# Shaping a nanobody against a clostridial ubiquitin-like domain

The surface our nanobody covers is a patch where strands run alongside a helix, with hydrophobic side chains bordered by acidic ones. It belongs to a ubiquitin-like domain-containing protein from Clostridia.

Target: MDQDKVIITVNFIKRNISHDLEVPLDISANELCFALFELYLPSTEESFEHYYLRTERPIALLKGDSTLREFGIRNGSIINITR

Starting binder: QVQLQESGGGLVQAGGSLRLSCAASGRTFSNLAMGWYRQAPGKEREFVATILSNGVALYADSVKGRFTISRDNAKNTVYLQMNSLKPEDTAVYYCAATRSRFSIYPPFDEEAYAYWGQGTQVTVSS

Structure prediction before any mutation:
């Protein structure tokens, strides 16, 4: 049976912050980026277009309207944010 | 009048489960973050879990793998499924919601929340 949600690890490299999130697989890469902005950057008002989401397991650049499921995101996927 | 009302608390043995509900009324909550905090006697209130409008959730380390937050936006309700309960989970559990979608505080920070319930007691006996 396909999963609806998975646990991923998000690393903010420059901030040395790492958190595990439960994410729905049927949201888009852009929606995840917005959620990460909402969770971690609300005080900055920076555009989330300055953030690149690089994943591991699988290795990809998350961007656009494709869903996390379509990118192959699964339990244990790691998302690295370099900004 | 905006109101958050928790229910589902009670006494349970260690290893047991409870499901908390928080019914929200008085405005639309579907675009807001909602979460759970808890306060044990003699301790500061601590973050338990938060869920964003799109379903992304964050948990405190102490409850990961045991607690699951969910929401039903049609009912303006957020839930906390608590499994494998331990005596240290004993506390008053508070439901909270942010004032707006765009806050200067992150949803795991108490300062993000403008609306709070009155709390429901959870007691886990050994």

All the structures and binding effects we discuss come from prediction rather than measurement. Numbering is sequential along each chain.

At the start, the binder's CDR2 sets L52 against the target's helix, while its A57 and Y59 hydrogen-bond to target E22. Framework residue K64 forms a salt bridge with target D20, and CDR3 reaches target F34, L39, Y40 and P42. Each design makes replacements in the best binder so far, which we call the reference.

## 1. A57K/F102W

A57K/F102W is predicted to be strongly deleterious. In the reference, binder A57 pairs its backbone with target E22, and F102 rests on target F34. The variant cannot be placed reliably, so we cannot tell which larger side chain is responsible.

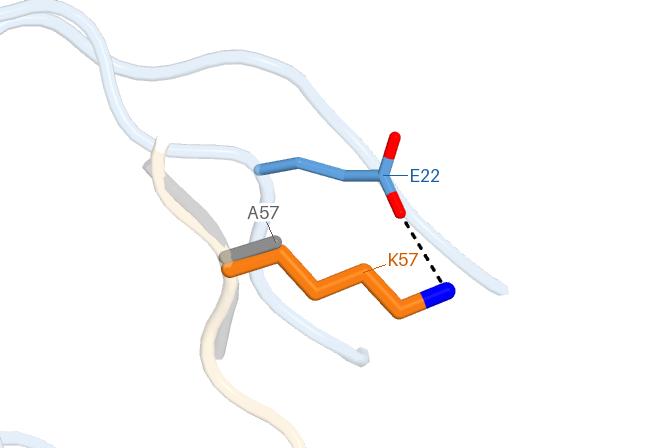
A57K beside target E22, with the old side chain gray, the new one orange and the target blue. In every panel, a dashed line is a polar contact in that particular model; the text goes by what most predictions agree on, which may be fewer bonds.

## 2. Y59D/I104V

With Y59D/I104V, the nanobody is predicted to bind far more weakly, and its placement is uncertain. Binder I104 only grazes target P42 and S43, whereas Y59 hydrogen-bonds to target E22. Putting an acid beside that glutamate is the likelier problem.

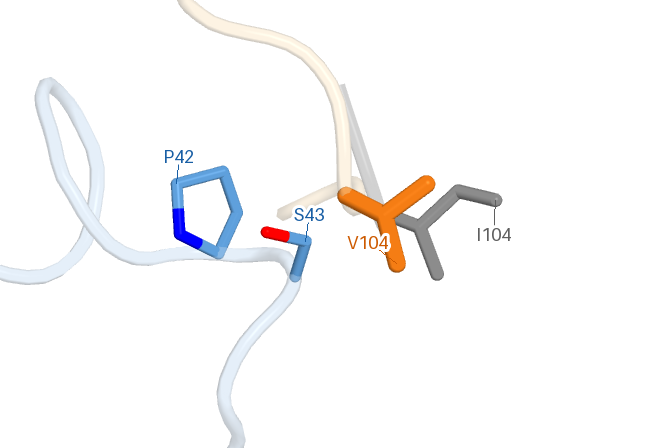
I104V, laid onto the reference pose, near target P42 and S43.

## 3. V56I/Y59S/F102N

V56I/Y59S/F102N is predicted to be neutral, so the reference stays. Binder I56 keeps target V23 and trades A35 for L21, I27 and L32. Meanwhile, S59 loses target E22 and N102 loses target F34. New hydrophobic packing may offset those losses.

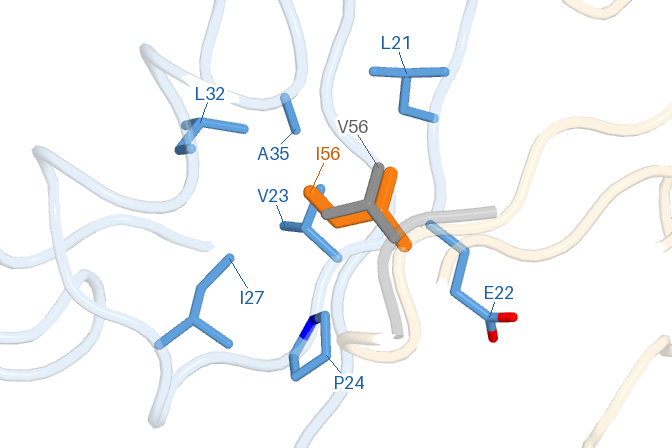
V56I among target L21, V23, I27, L32 and A35.

## 4. Y59D

Alone, Y59D is predicted to be strongly deleterious, leaving no dependable binding geometry. Serine also gives up the bond to target E22, yet is tolerated in design 3. That suggests charge repulsion, although serine's companion replacements blur the comparison.

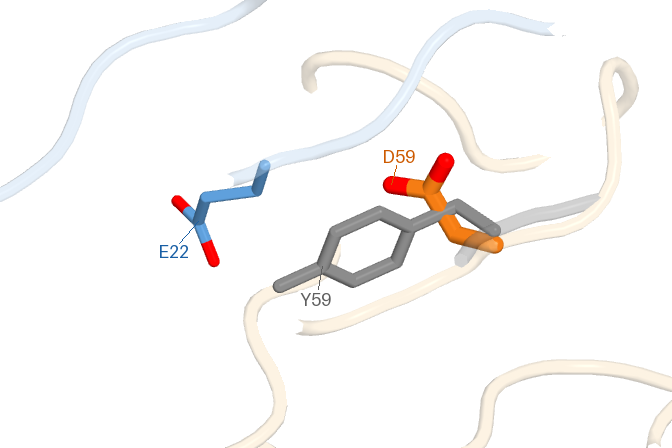
Y59D, overlaid on the reference pose, beside target E22.

## 5. A57V/I104F

The A57V/I104F design is predicted to bind more weakly. Binder V57 retains the backbone bond to target E22, and F104 stays peripheral, but binder Y59 stops packing against E22. Perhaps the branched valine disturbs its neighbours, though its effect is not isolated.

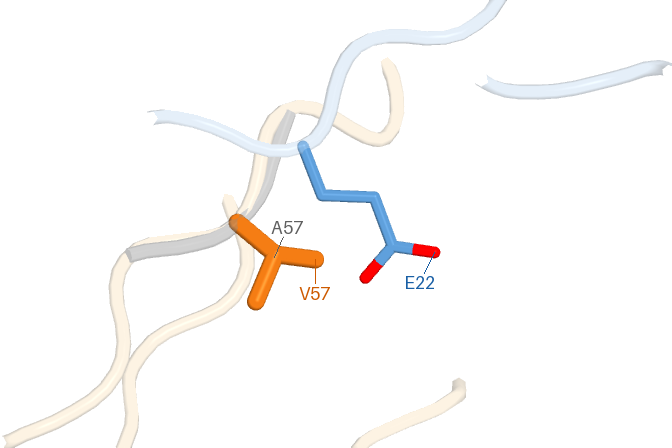
A57V next to target E22.

## 6. A57F/I104D

Much weaker binding is predicted for A57F/I104D, with no trustworthy pose to inspect. Phenylalanine may crowd the backbone pairing with target E22, while aspartate brings charge near target P42 and S43. Either could contribute.

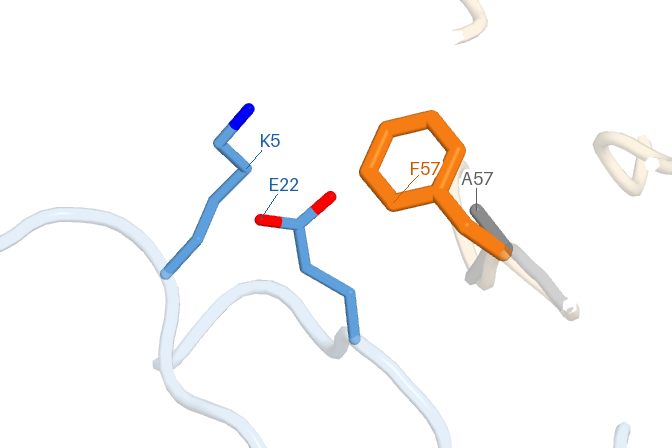
A57F with target K5 and E22.

## 7. A57V/F102I/P106F

Together, A57V/F102I/P106F are predicted to be highly deleterious. The original residues meet target E22, F34 and P42, respectively. With all three altered and the new arrangement unresolved, we cannot assign a cause.

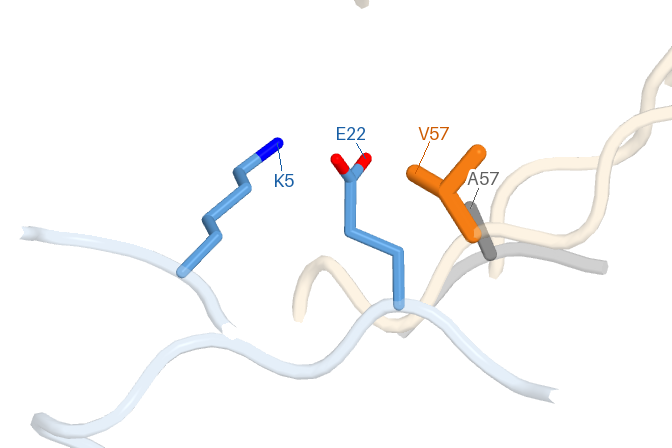
A57V with target K5 and E22.

## 8. I104S/F108V

I104S/F108V is predicted to be beneficial and becomes the reference. Binder S104 just brushes target S43, and V108 gives up phenylalanine's packing against target Y40 without finding a steady partner. The contacts do not explain this gain.

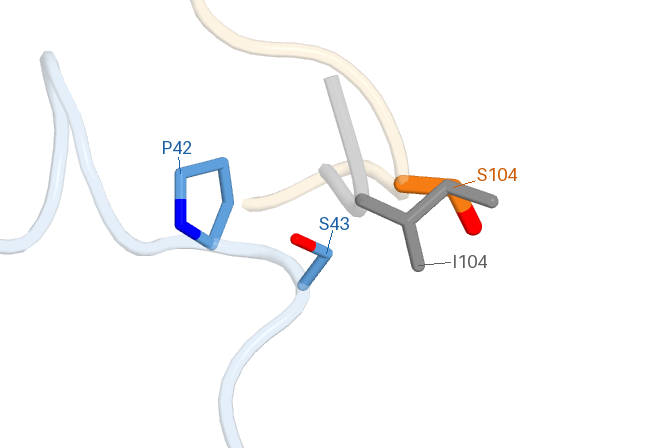
I104S near target P42 and S43.

## 9. N31D

For N31D, the predicted effect is neutral, and we leave it behind. Neither asparagine nor aspartate at this CDR1 position holds a contact with the target, which probably explains why the charge is tolerated.

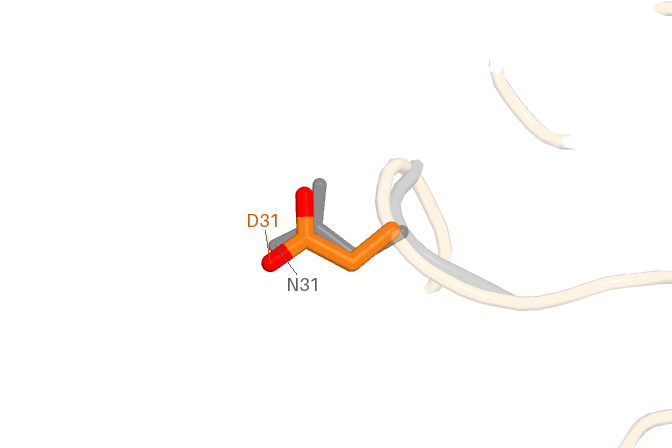
N31D, with no target residue close enough to draw.

## 10. I51Y/S103H

I51Y/S103H is predicted to be deleterious. Binder position 51 loses a faint contact with target K5, and position 103 shifts from skimming target P42 to L41. Binder S53 and N54 gain hydrogen bonds to target E38 and E31, and N54 settles against target I27, but binder L52 slips off E38. Extra contacts need not mean a better interface.

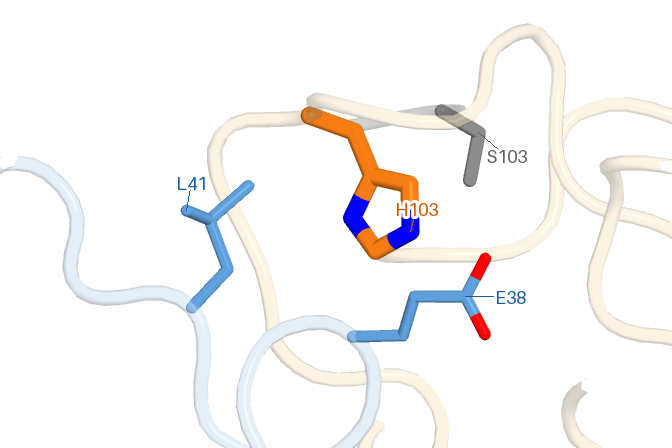
S103H beside target E38 and L41.

## 11. L52Y/N54W/R101Y

We predict far weaker binding for L52Y/N54W/R101Y. In the reference, binder L52 fits against target A35, E38 and L39, with N54 and R101 along the same helix. The variant finds no convincing placement, possibly because three aromatic side chains overcrowd this face.

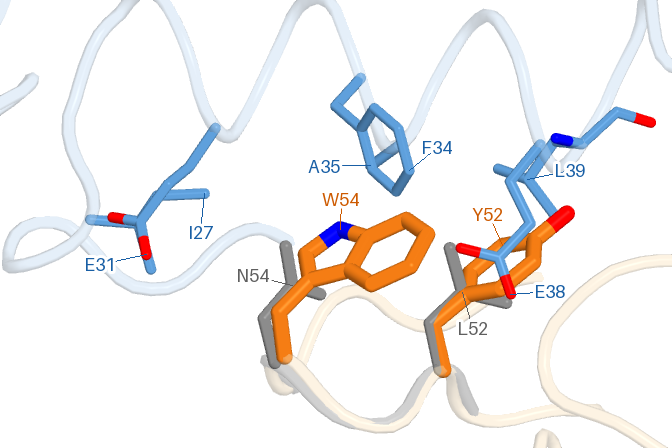
N54W and L52Y, laid onto the reference pose, by target I27, E31, F34, A35, E38 and L39.

## 12. N54V/F102Y/P107A

The N54V/F102Y/P107A design is predicted to bind more tightly, and we carry all three forward. Binder V54 nestles against target I27, while Y102 loosens from target F34. Binder A107 forms backbone hydrogen bonds with target E38 and L39, and V108 adds one with L39. Binder L58 and P106 also pick up target H19 and Y40, respectively.

Notice that proline lacks a backbone NH. Alanine supplies one, plausibly helping the loop bond to the helix end, though no single replacement can take the credit.

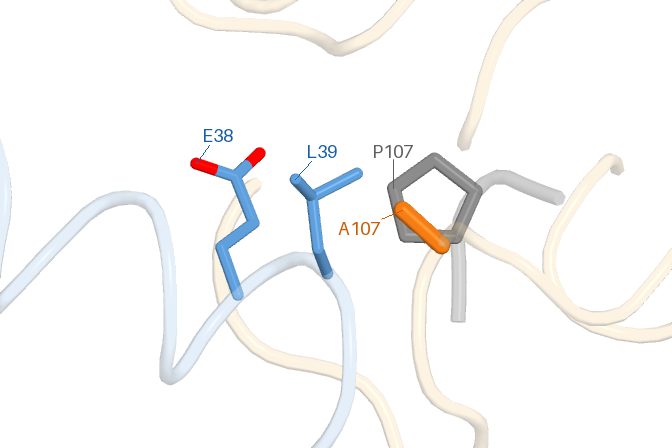
P107A against target E38 and L39.

## 13. L58A

L58A is predicted to be beneficial and joins the reference. The leucine lies against target H19 and L21, whereas alanine meets target L39. We might infer that the smaller side chain lets the surfaces settle closer together.

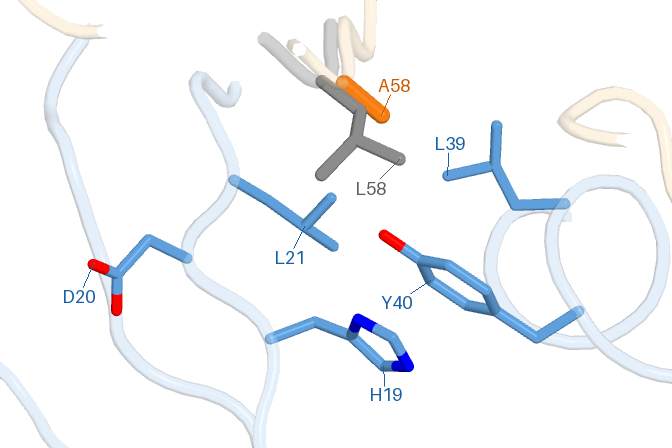
L58A amid target H19, D20, L21, L39 and Y40.

## 14. Y102K/P106A

Predicted binding is about unchanged with Y102K/P106A, so we keep the reference. Neither tyrosine nor lysine at binder position 102 engages the target steadily, and A106 preserves proline's contacts with target Y40 and P42.

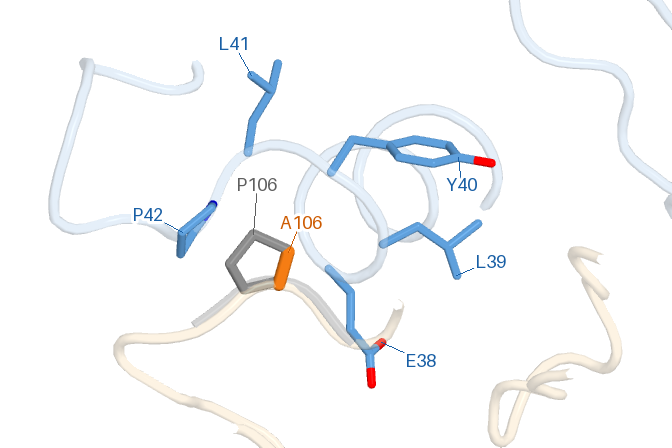
P106A alongside target residues E38 through P42.

## 15. V54I/P106A

V54I/P106A is likewise predicted to be neutral and is not adopted. Binder I54 covers target I27 and E31 just as valine does, and A106 again meets target Y40 and P42. Both sites appear to allow modest changes in size.

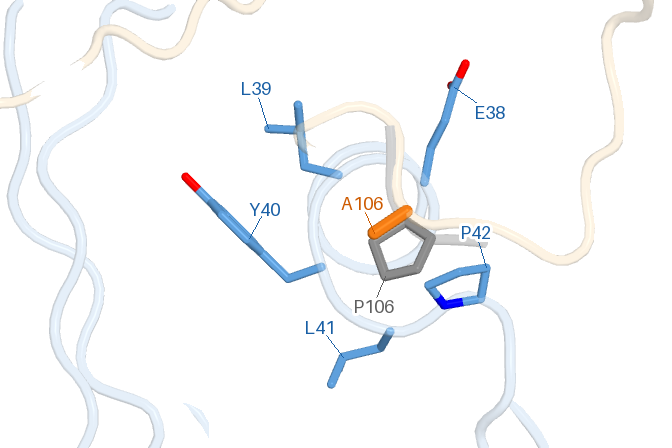
P106A with target Y40, P42 and their neighbours.

## 16. L52W

With L52W, the design is predicted to bind much more weakly. Tryptophan keeps target A35 and L39 but exchanges E38 for L21. Binder V56 shifts from target A35 to L21, and binder A107 loses both its packing and its backbone bond with target E38. The large ring seems to unseat both loops.

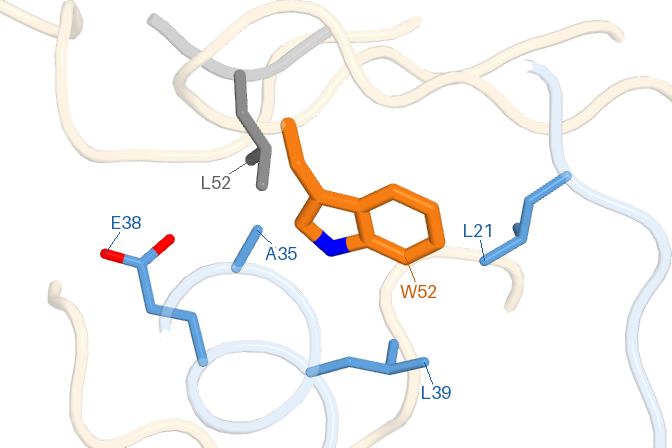
L52W among target L21, A35, E38 and L39.

## 17. T98P/P106I

T98P/P106I is predicted to be deleterious. Binder I106 spreads across target L39 through P42, but binder A107 and V108 lose their backbone bonds to L39, and V108 its packing there. Isoleucine may displace the loop, or P98, which has no steady target partner, may reshape it.

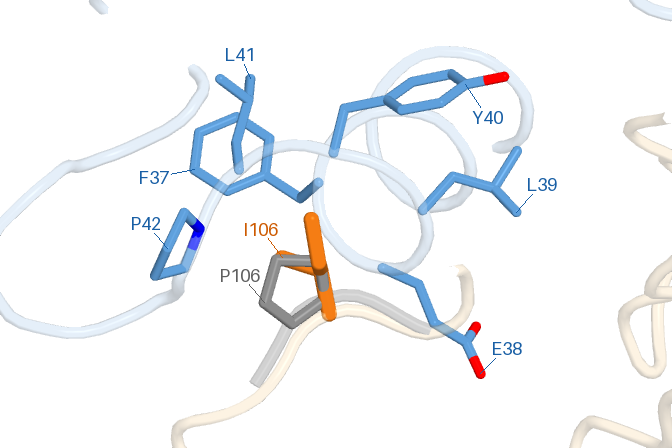
P106I beside target residues F37 through P42.

## 18. R101L/A107W

R101L/A107W is predicted to be severely deleterious. Binder position 101 remains marginal, while W107 reaches target H19, L21 and Y40 but forfeits alanine's backbone bonds. Binder V108 also loses target L39, and L52 loses target E38. Bulk probably prevents the close approach those bonds require.

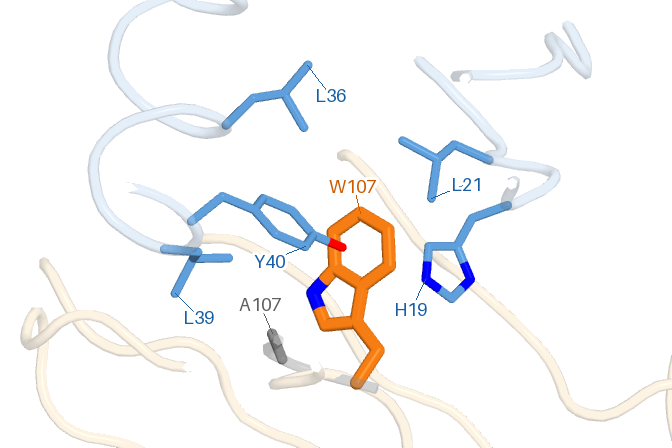
A107W, with the old binder laid onto the new pose, near target H19, L21, L36, L39 and Y40.

## What this target wants

The best binder is design 13, carrying N54V/L58A/F102Y/I104S/P107A/F108V. It is predicted to bind far more tightly than the start, with a confidently modelled interface.

Final binder: QVQLQESGGGLVQAGGSLRLSCAASGRTFSNLAMGWYRQAPGKEREFVATILSVGVAAYADSVKGRFTISRDNAKNTVYLQMNSLKPEDTAVYYCAATRSRYSSYPAVDEEAYAYWGQGTQVTVSS

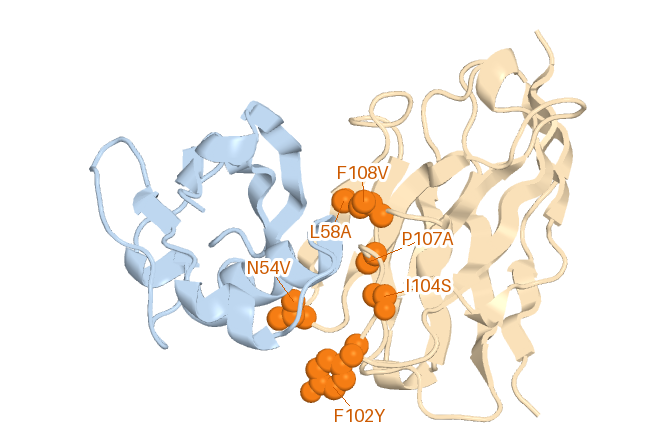
The final complex, with the target pale blue, the binder pale orange and side chains changed from the start as orange spheres.

The predictions favor compact hydrophobic side chains around close backbone pairing. Along the target's strands, binder G55 bonds to K5, A57 and Y59 to E22, and K64 to D20. Nearby, moderate aliphatic residues fit: binder L52 on target A35, E38 and L39, V54 on I27 and E31, and V56 on V23 and A35. At binder position 58, alanine is favored over leucine.

At the helix end, the predictions favor proline or alanine at binder position 106, followed by A107 and V108, whose backbones both bond to target L39. They disfavor aspartate at binder position 59 and tryptophan at 52 and, less conclusively, larger residues at 57, 106 and 107. Above all, they argue against buying side-chain contact at the price of backbone hydrogen bonds.